# Mutations in a nanobody against a Thermus DUF6883 protein

A tryptophan stood out at the binding site of the target, a DUF6883 domain-containing protein from Thermus. It lay on a strand among leucines, near a helix rich in glutamates.

Target sequence: MALGFSPEAPEALEEALLRHTEEAEEVARRPGFLGQGLVLVLRGPLRGPRREVLLQSVWYLEEEGAAARLVTAYPWRGR

Starting nanobody (VHH), numbered sequentially rather than by an antibody scheme: QVQLQESGGGLVQPGGSLRLSCAASGTPFSTNIMGWYRQAPGKERELVASINSKLFVKYAESVEGRFTISRDNVKNTLYLQMNSLKPEDTAMYYCRDFDTNSWGQGTQVTVSS

Predicted complex (target, then binder):
Amino acid sequence: MALGFSPEAPEALEEALLRHTEEAEEVARRPGFLGQGLVLVLRGPLRGPRREVLLQSVWYLEEEGAAARLVTAYPWRGR
Amino acid sequence: QVQLQESGGGLVQPGGSLRLSCAASGTPFSTNIMGWYRQAPGKERELVASINSKLFVKYAESVEGRFTISRDNVKNTLYLQMNSLKPEDTAMYYCRDFDTNSWGQGTQVTVSS
């Protein structure tokens, strides 16, 4: 990975992902599939050991105030 | 200074449940990323679940759907609800404060018939 994460130490990526959620901006909020729950879209830095990228991440929660879990994430190229 | 004290471990049969607690002091608990790790004999310590102050969570694939991490910022306590326990879940479970890089001393979970 160009960001410097090691596949042998996956916990660094998981920590970086949660750090990303602290810094990121919520750019969308919408109902989930069949009106179930909420989907949050975040955009902000994901910081690796060598460099960072702008990441968009998608999270699901069953209702307002519930814990949000990751659905997907990918580098954002907001041009 | 920072103290993390785990409790709630024990011996349980397969399919059983346990709830782990981690009482925190000396840390700004409500703003910090917290997590549960486990280490089985002869294995590396692995991250099981983590949660930030906005309740974003991440689970290891092996426990997703069975374990639930949560936090009580009034009591400064982190929880791990473990359901449908399997022998493979047998390990010492540790609480970690990611922001201070502090660890508890662990609580043993043993899943055996």

All structures and binding effects described here, however plausible, were computed rather than measured.

In the starting model, the binder's CDR2 lay against both the target's strands and its helix, while CDR1, CDR3 and framework L47 met the helix. Each mutant was made from, and compared with, the best design so far, called the template.

## F56L

Binder F56, in CDR2, nestled among target T21, L40, L42, W59 and A68. F56L yielded a looser predicted binder. Leucine reached only T21 and A68, and the pose shifted, suggesting that it was too small for this largely hydrophobic pocket.

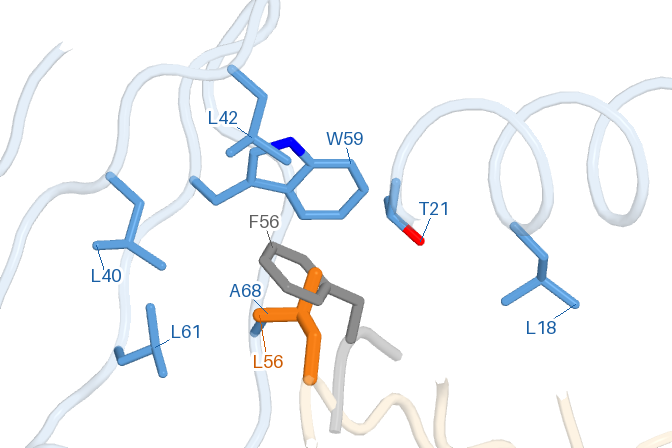
F56L, with the old side chain gray, the new one orange, and target residues, including L40, L42 and W59, blue. The close-ups each come from a single predicted structure, whose polar contacts are dashed; the description keeps to bonds found in a majority of the models.

## K54R and V57T

In CDR2, K54 grazed target T21 and E22, while V57 touched target A67 and R69 and paired its backbone with A68. With K54R and V57T, the nanobody was expected to bind far worse. Both new residues added hydrogen bonds to the target backbone, but T57 lost valine's packing, a possible cause that was not tested separately.

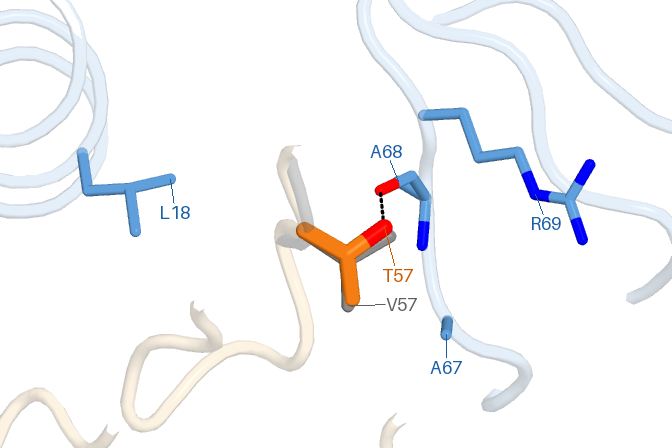
V57T beside target A67, A68 and R69.

## D99F

D99, in CDR3, formed a salt bridge with target R19. D99F seemed to diminish predicted affinity. Phenylalanine found no lasting contact, so the charge pair was probably lost for little return.

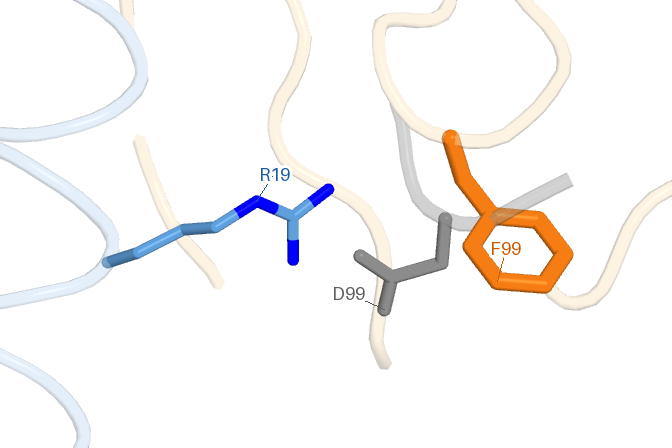
D99F beside target R19.

## S50G

S50, in CDR2, only brushed target L18. S50G improved predicted affinity and entered the template. Glycine made equally little contact, but binder S53 gained hydrogen bonds to target E22, and binder K58 reached L18. Removing the side chain may have let CDR2 settle against the helix.

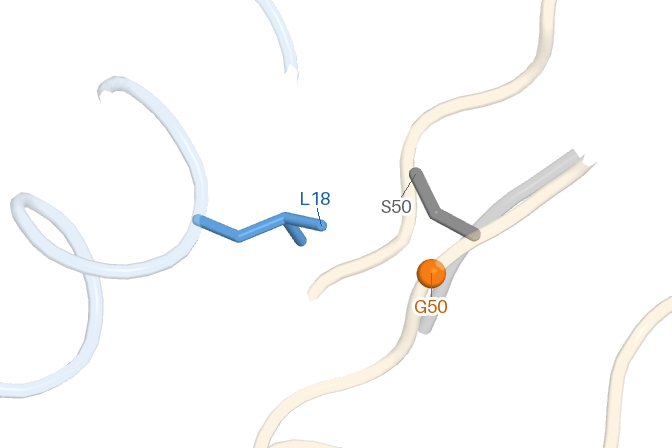
S50G beside target L18.

## F56M

Methionine replaced the binder's ring in the pocket beside target W59. In the F56M mutant, the modelled interaction was greatly weakened. M56 retained target T21, W59 and A68 but missed L40 and L42, suggesting that a flexible chain filled the space less well than a broad ring.

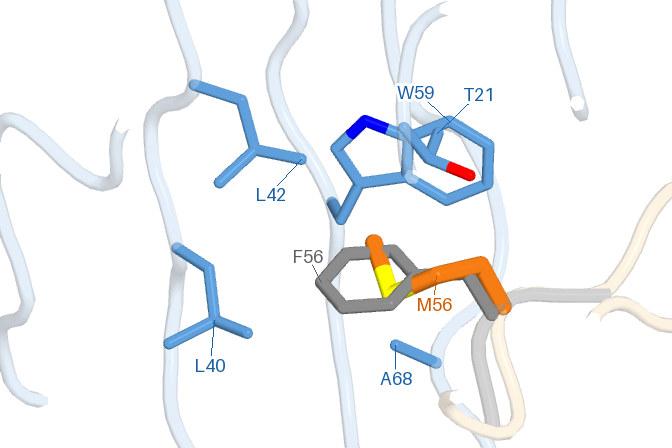
F56M among target T21, L40, L42, W59 and A68.

## S53T

S53, in CDR2, hydrogen-bonded to target E22 through its backbone and side chain. The S53T mutant was predicted to bind less tightly than the template. Threonine kept both bonds and added packing on E22, while binder K58 traded packing on target W59 for E14. These contacts did not clearly explain the loss.

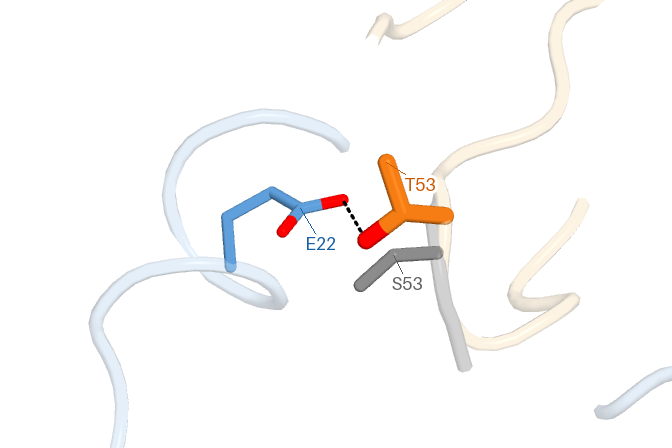
S53T beside target E22.

## F56R

F56R put arginine where the binder's phenylalanine had met target L40, L42 and W59. It yielded a far looser predicted binder. No reliable pose emerged, probably because burying a charge in this pocket was costly.

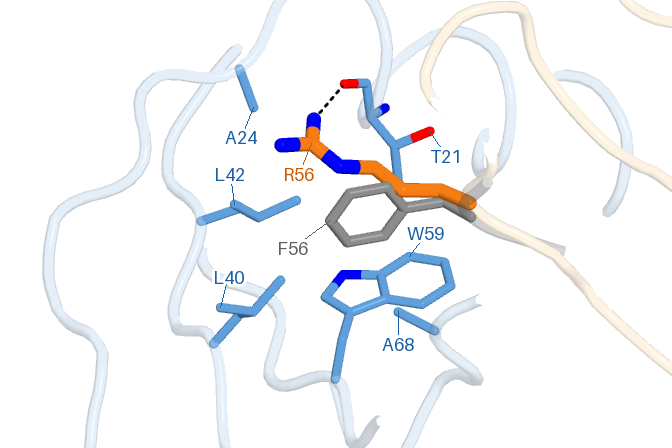
F56R with target T21, L40, L42 and W59.

## F98P

F98, in CDR3, rested on target E15 and L18, and its backbone hydrogen-bonded to R19. With F98P, the nanobody was expected to bind far worse. Only the E15 contact survived. Proline, which restricts the backbone and lacks an amide hydrogen, may have distorted the loop.

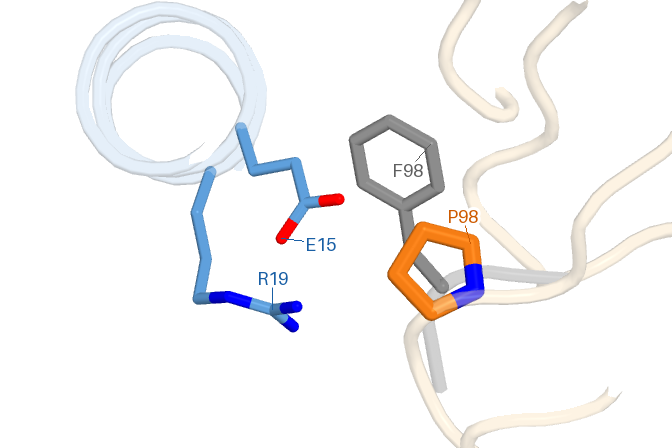
F98P near target E15 and R19, with the old binder laid onto the new pose.

## N32S and K58P

N32, in CDR1, had no stable contact, whereas K58, in CDR2, formed a salt bridge with target E14 and touched L18, W59 and L70. Together, N32S and K58P seemed to diminish predicted affinity sharply. The binder could not be placed with confidence. Losing the lysine contacts was a plausible cause, although neither mutation was tested alone.

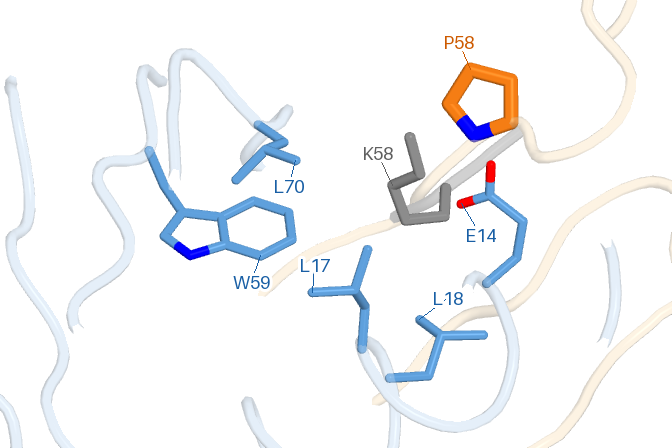
K58P laid onto the earlier pose, near target E14, L18, W59 and L70.

## I33E

I33, in CDR1, lay against target L18, R19 and E22. I33E greatly weakened predicted affinity and left the pose uncertain. Glutamate probably spoiled nonpolar packing while bringing a like charge toward E22.

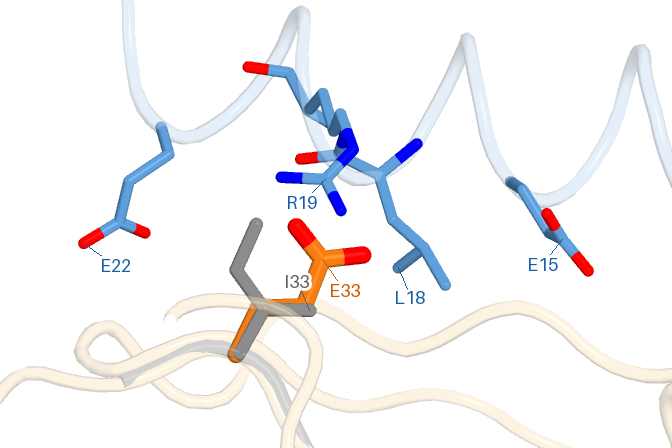
I33E laid onto the earlier pose, near target L18, R19 and E22.

## N52Y and F98Y

N52, in CDR2, hydrogen-bonded to target T21 and touched E22, while binder F98 met target E15, L18 and R19. With N52Y and F98Y, the modelled interaction was greatly weakened. No dependable pose remained. Tyrosine at 52 may have crowded the helix, but the two effects could not be separated.

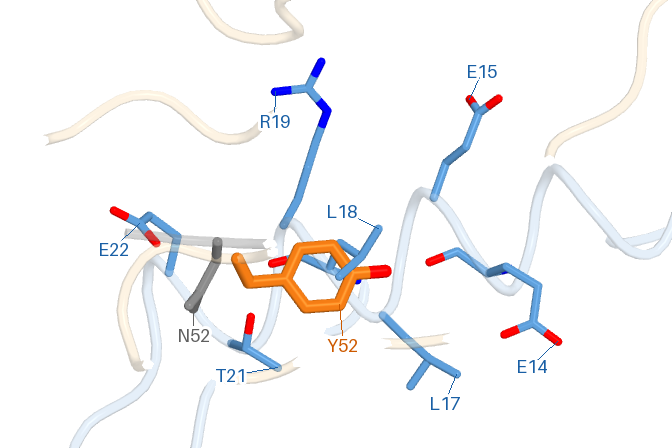
N52Y laid onto the earlier pose, near target L18, T21 and E22.

## I51M and S53D

In CDR2, I51 skimmed target L18 and S53 bonded to target E22. The mutant carrying I51M and S53D was predicted to bind far less tightly than the template. Its placement was unresolved. Repulsion between aspartate and E22 may have contributed, with methionine's share unknown.

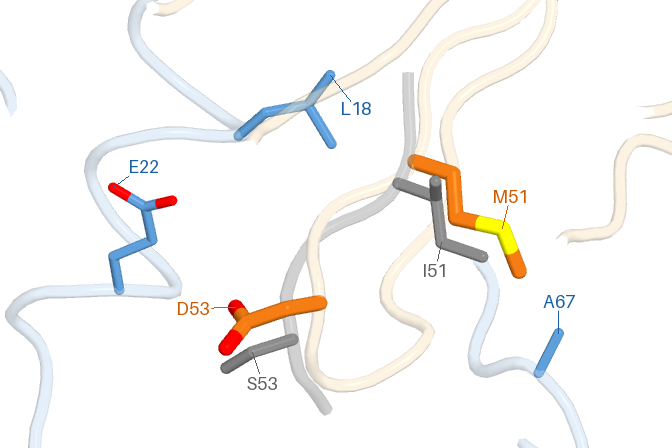
I51M and S53D with target L18, E22 and A67.

## I33R and F98E

Binder I33 and F98 together covered target E15, L18, R19 and E22. I33R with F98E yielded a far looser predicted binder. R33 formed a salt bridge with E22, but E98 held no contact, and the shifted pose lost the backbone bond between binder L55 and target A68. The new charge pair apparently could not offset the combined disruption.

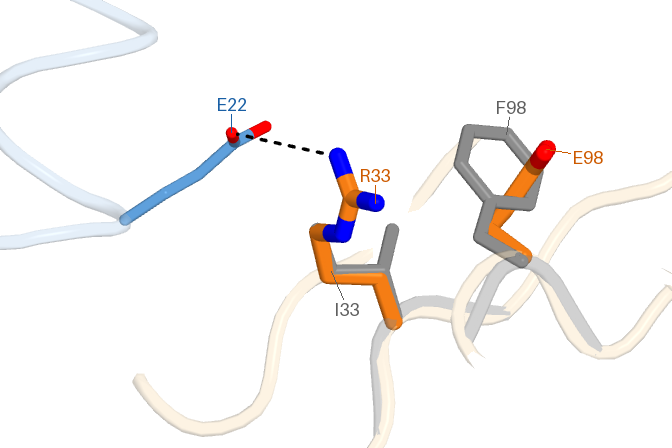
I33R and F98E with target E22, the old binder laid onto the new pose.

## N32H and F98N

Binder N32 lacked a steady partner, while F98 contacted target E15, L18 and R19. With N32H and F98N, the nanobody was expected to bind better, and both entered the template. H32 still had no steady partner, N98 only grazed E15, and binder K58 lost target L70. The contacts did not explain the gain, and neither mutation could be credited alone.

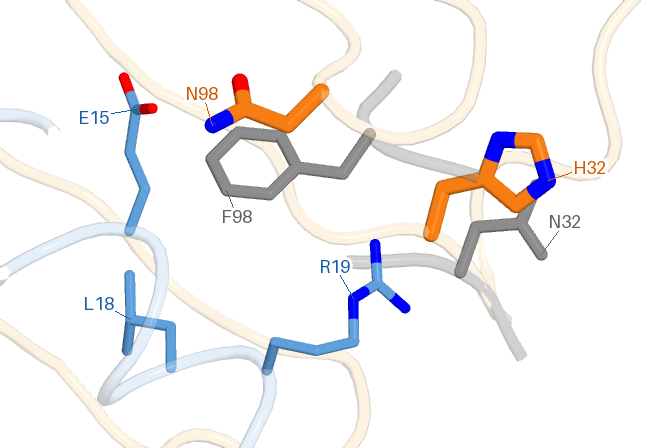
N32H and F98N with target E15, L18 and R19.

## F56K and N98S

Binder F56 filled the pocket at target W59, while N98 lightly touched target E15. F56K with N98S seemed to diminish predicted affinity severely. No trustworthy pose was found. As with F56R, charge in the pocket was the likely problem, though an effect of N98S was not excluded.

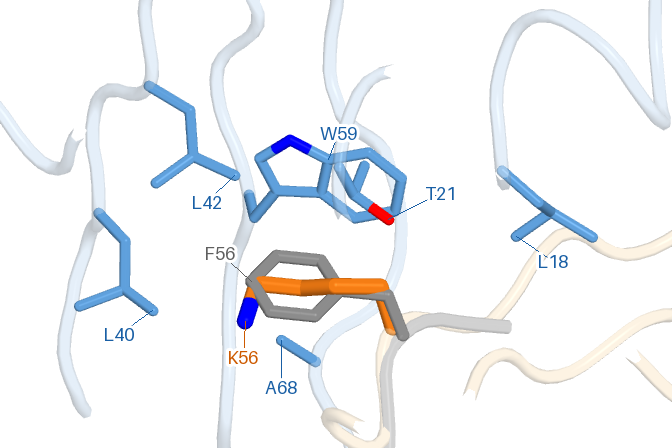
F56K with target L40, L42, W59 and A68.

## L55F and D99N

L55, in CDR2, paired its backbone with target A68, and binder D99 paired its charge with target R19. L55F with D99N greatly weakened predicted affinity. F55 kept the backbone bond, but N99 lost R19. The missing salt bridge probably mattered, as in D99F, although the bulkier F55 may also have contributed.

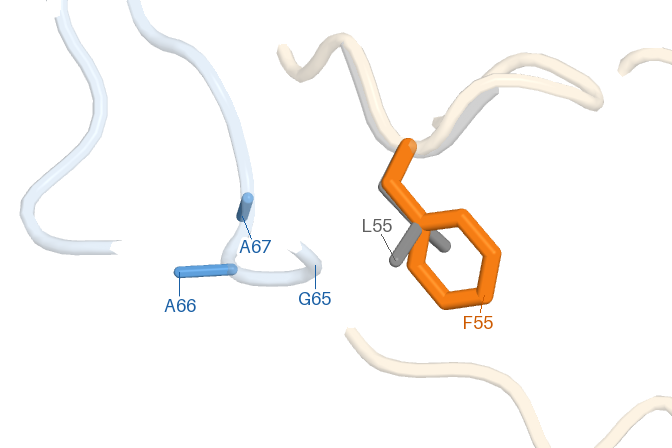
L55F beside target G65, A66 and A67.

## K58R

Binder K58 formed a salt bridge with target E14 and leaned on L18 and W59. In the K58R mutant, the modelled interaction was strengthened, and it became the template. Arginine kept the bridge and packed against target E14, L17, L18, W59 and L70. Its longer side chain and flat guanidinium group probably suited this boundary between acidic and hydrophobic surfaces.

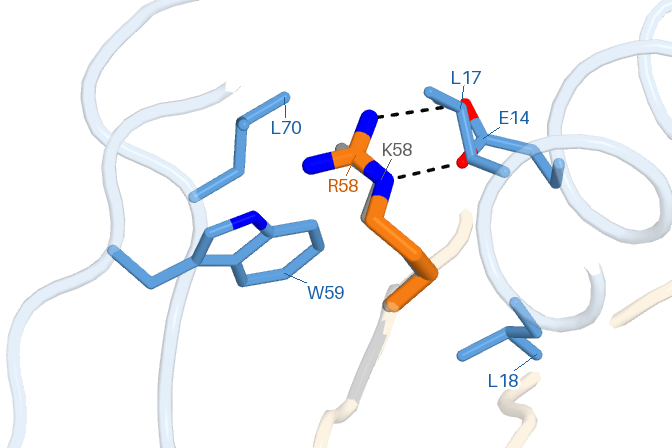
K58R among target E14, L17, L18, W59 and L70.

## N52R

Binder N52 hydrogen-bonded to target T21 and rested against E22. The N52R mutant was predicted to bind far less tightly than the template. It had no reliable pose despite the nearby glutamates, suggesting, in line with the N52Y double mutant, little room for a large side chain.

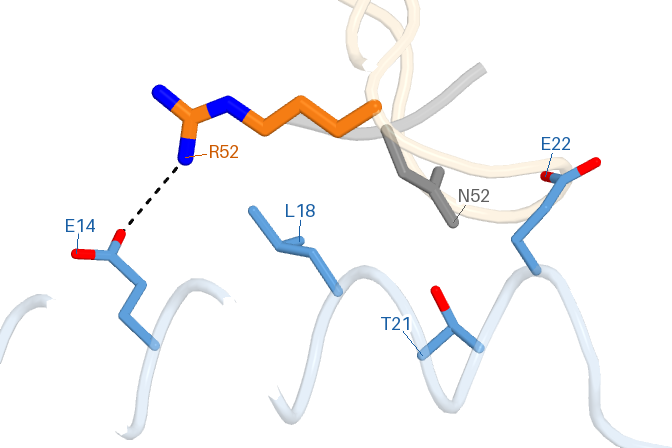
N52R with target E14, L18, T21 and E22.

## S53D

Binder S53 made two hydrogen bonds to target E22. S53D, applied alone, yielded a looser predicted binder. Aspartate lost both bonds and placed its negative charge near E22, making repulsion a likely cause.

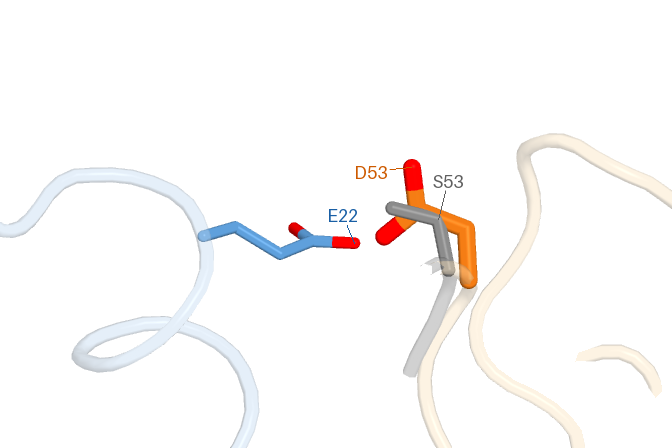
S53D beside target E22.

## The final design and the target's preferences

The best design carried N32H, S50G, K58R and F98N. It was predicted to bind far better than the starting nanobody, with a confidently modelled interface.

Final sequence: QVQLQESGGGLVQPGGSLRLSCAASGTPFSTHIMGWYRQAPGKERELVAGINSKLFVRYAESVEGRFTISRDNVKNTLYLQMNSLKPEDTAMYYCRDNDTNSWGQGTQVTVSS

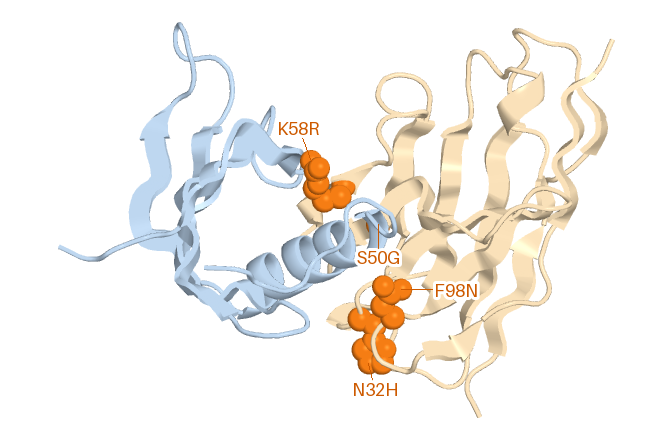
The final complex, with the target pale blue, the binder pale orange, and side chains that differ from the start as orange spheres.

The predictions favored an interface built around the binder's CDR2. Position 56 did best with phenylalanine, which reached target L40 and L42 as well as W59. Position 58 preferred arginine, which combined a salt bridge to target E14 with broad packing. Binder L55 and V57 paired their backbones with target A68. Near the helix, small residues were favored: glycine at 50, asparagine at 52 for target T21, and serine at 53 for target E22.

Outside CDR2, the models favored nonpolar I33 against the helix and acidic D99 opposite target R19. Binder Y37 and R96 engaged target E15, and binder L47 touched target E11 and E14, but these positions were not varied. The ring at binder position 98 was dispensable, at least alongside H32.

The predictions argued against smaller or charged residues at 56, bulk at 52, threonine or aspartate at 53, charge at 33, proline at 98 and probably 58, and loss of the acid at 99.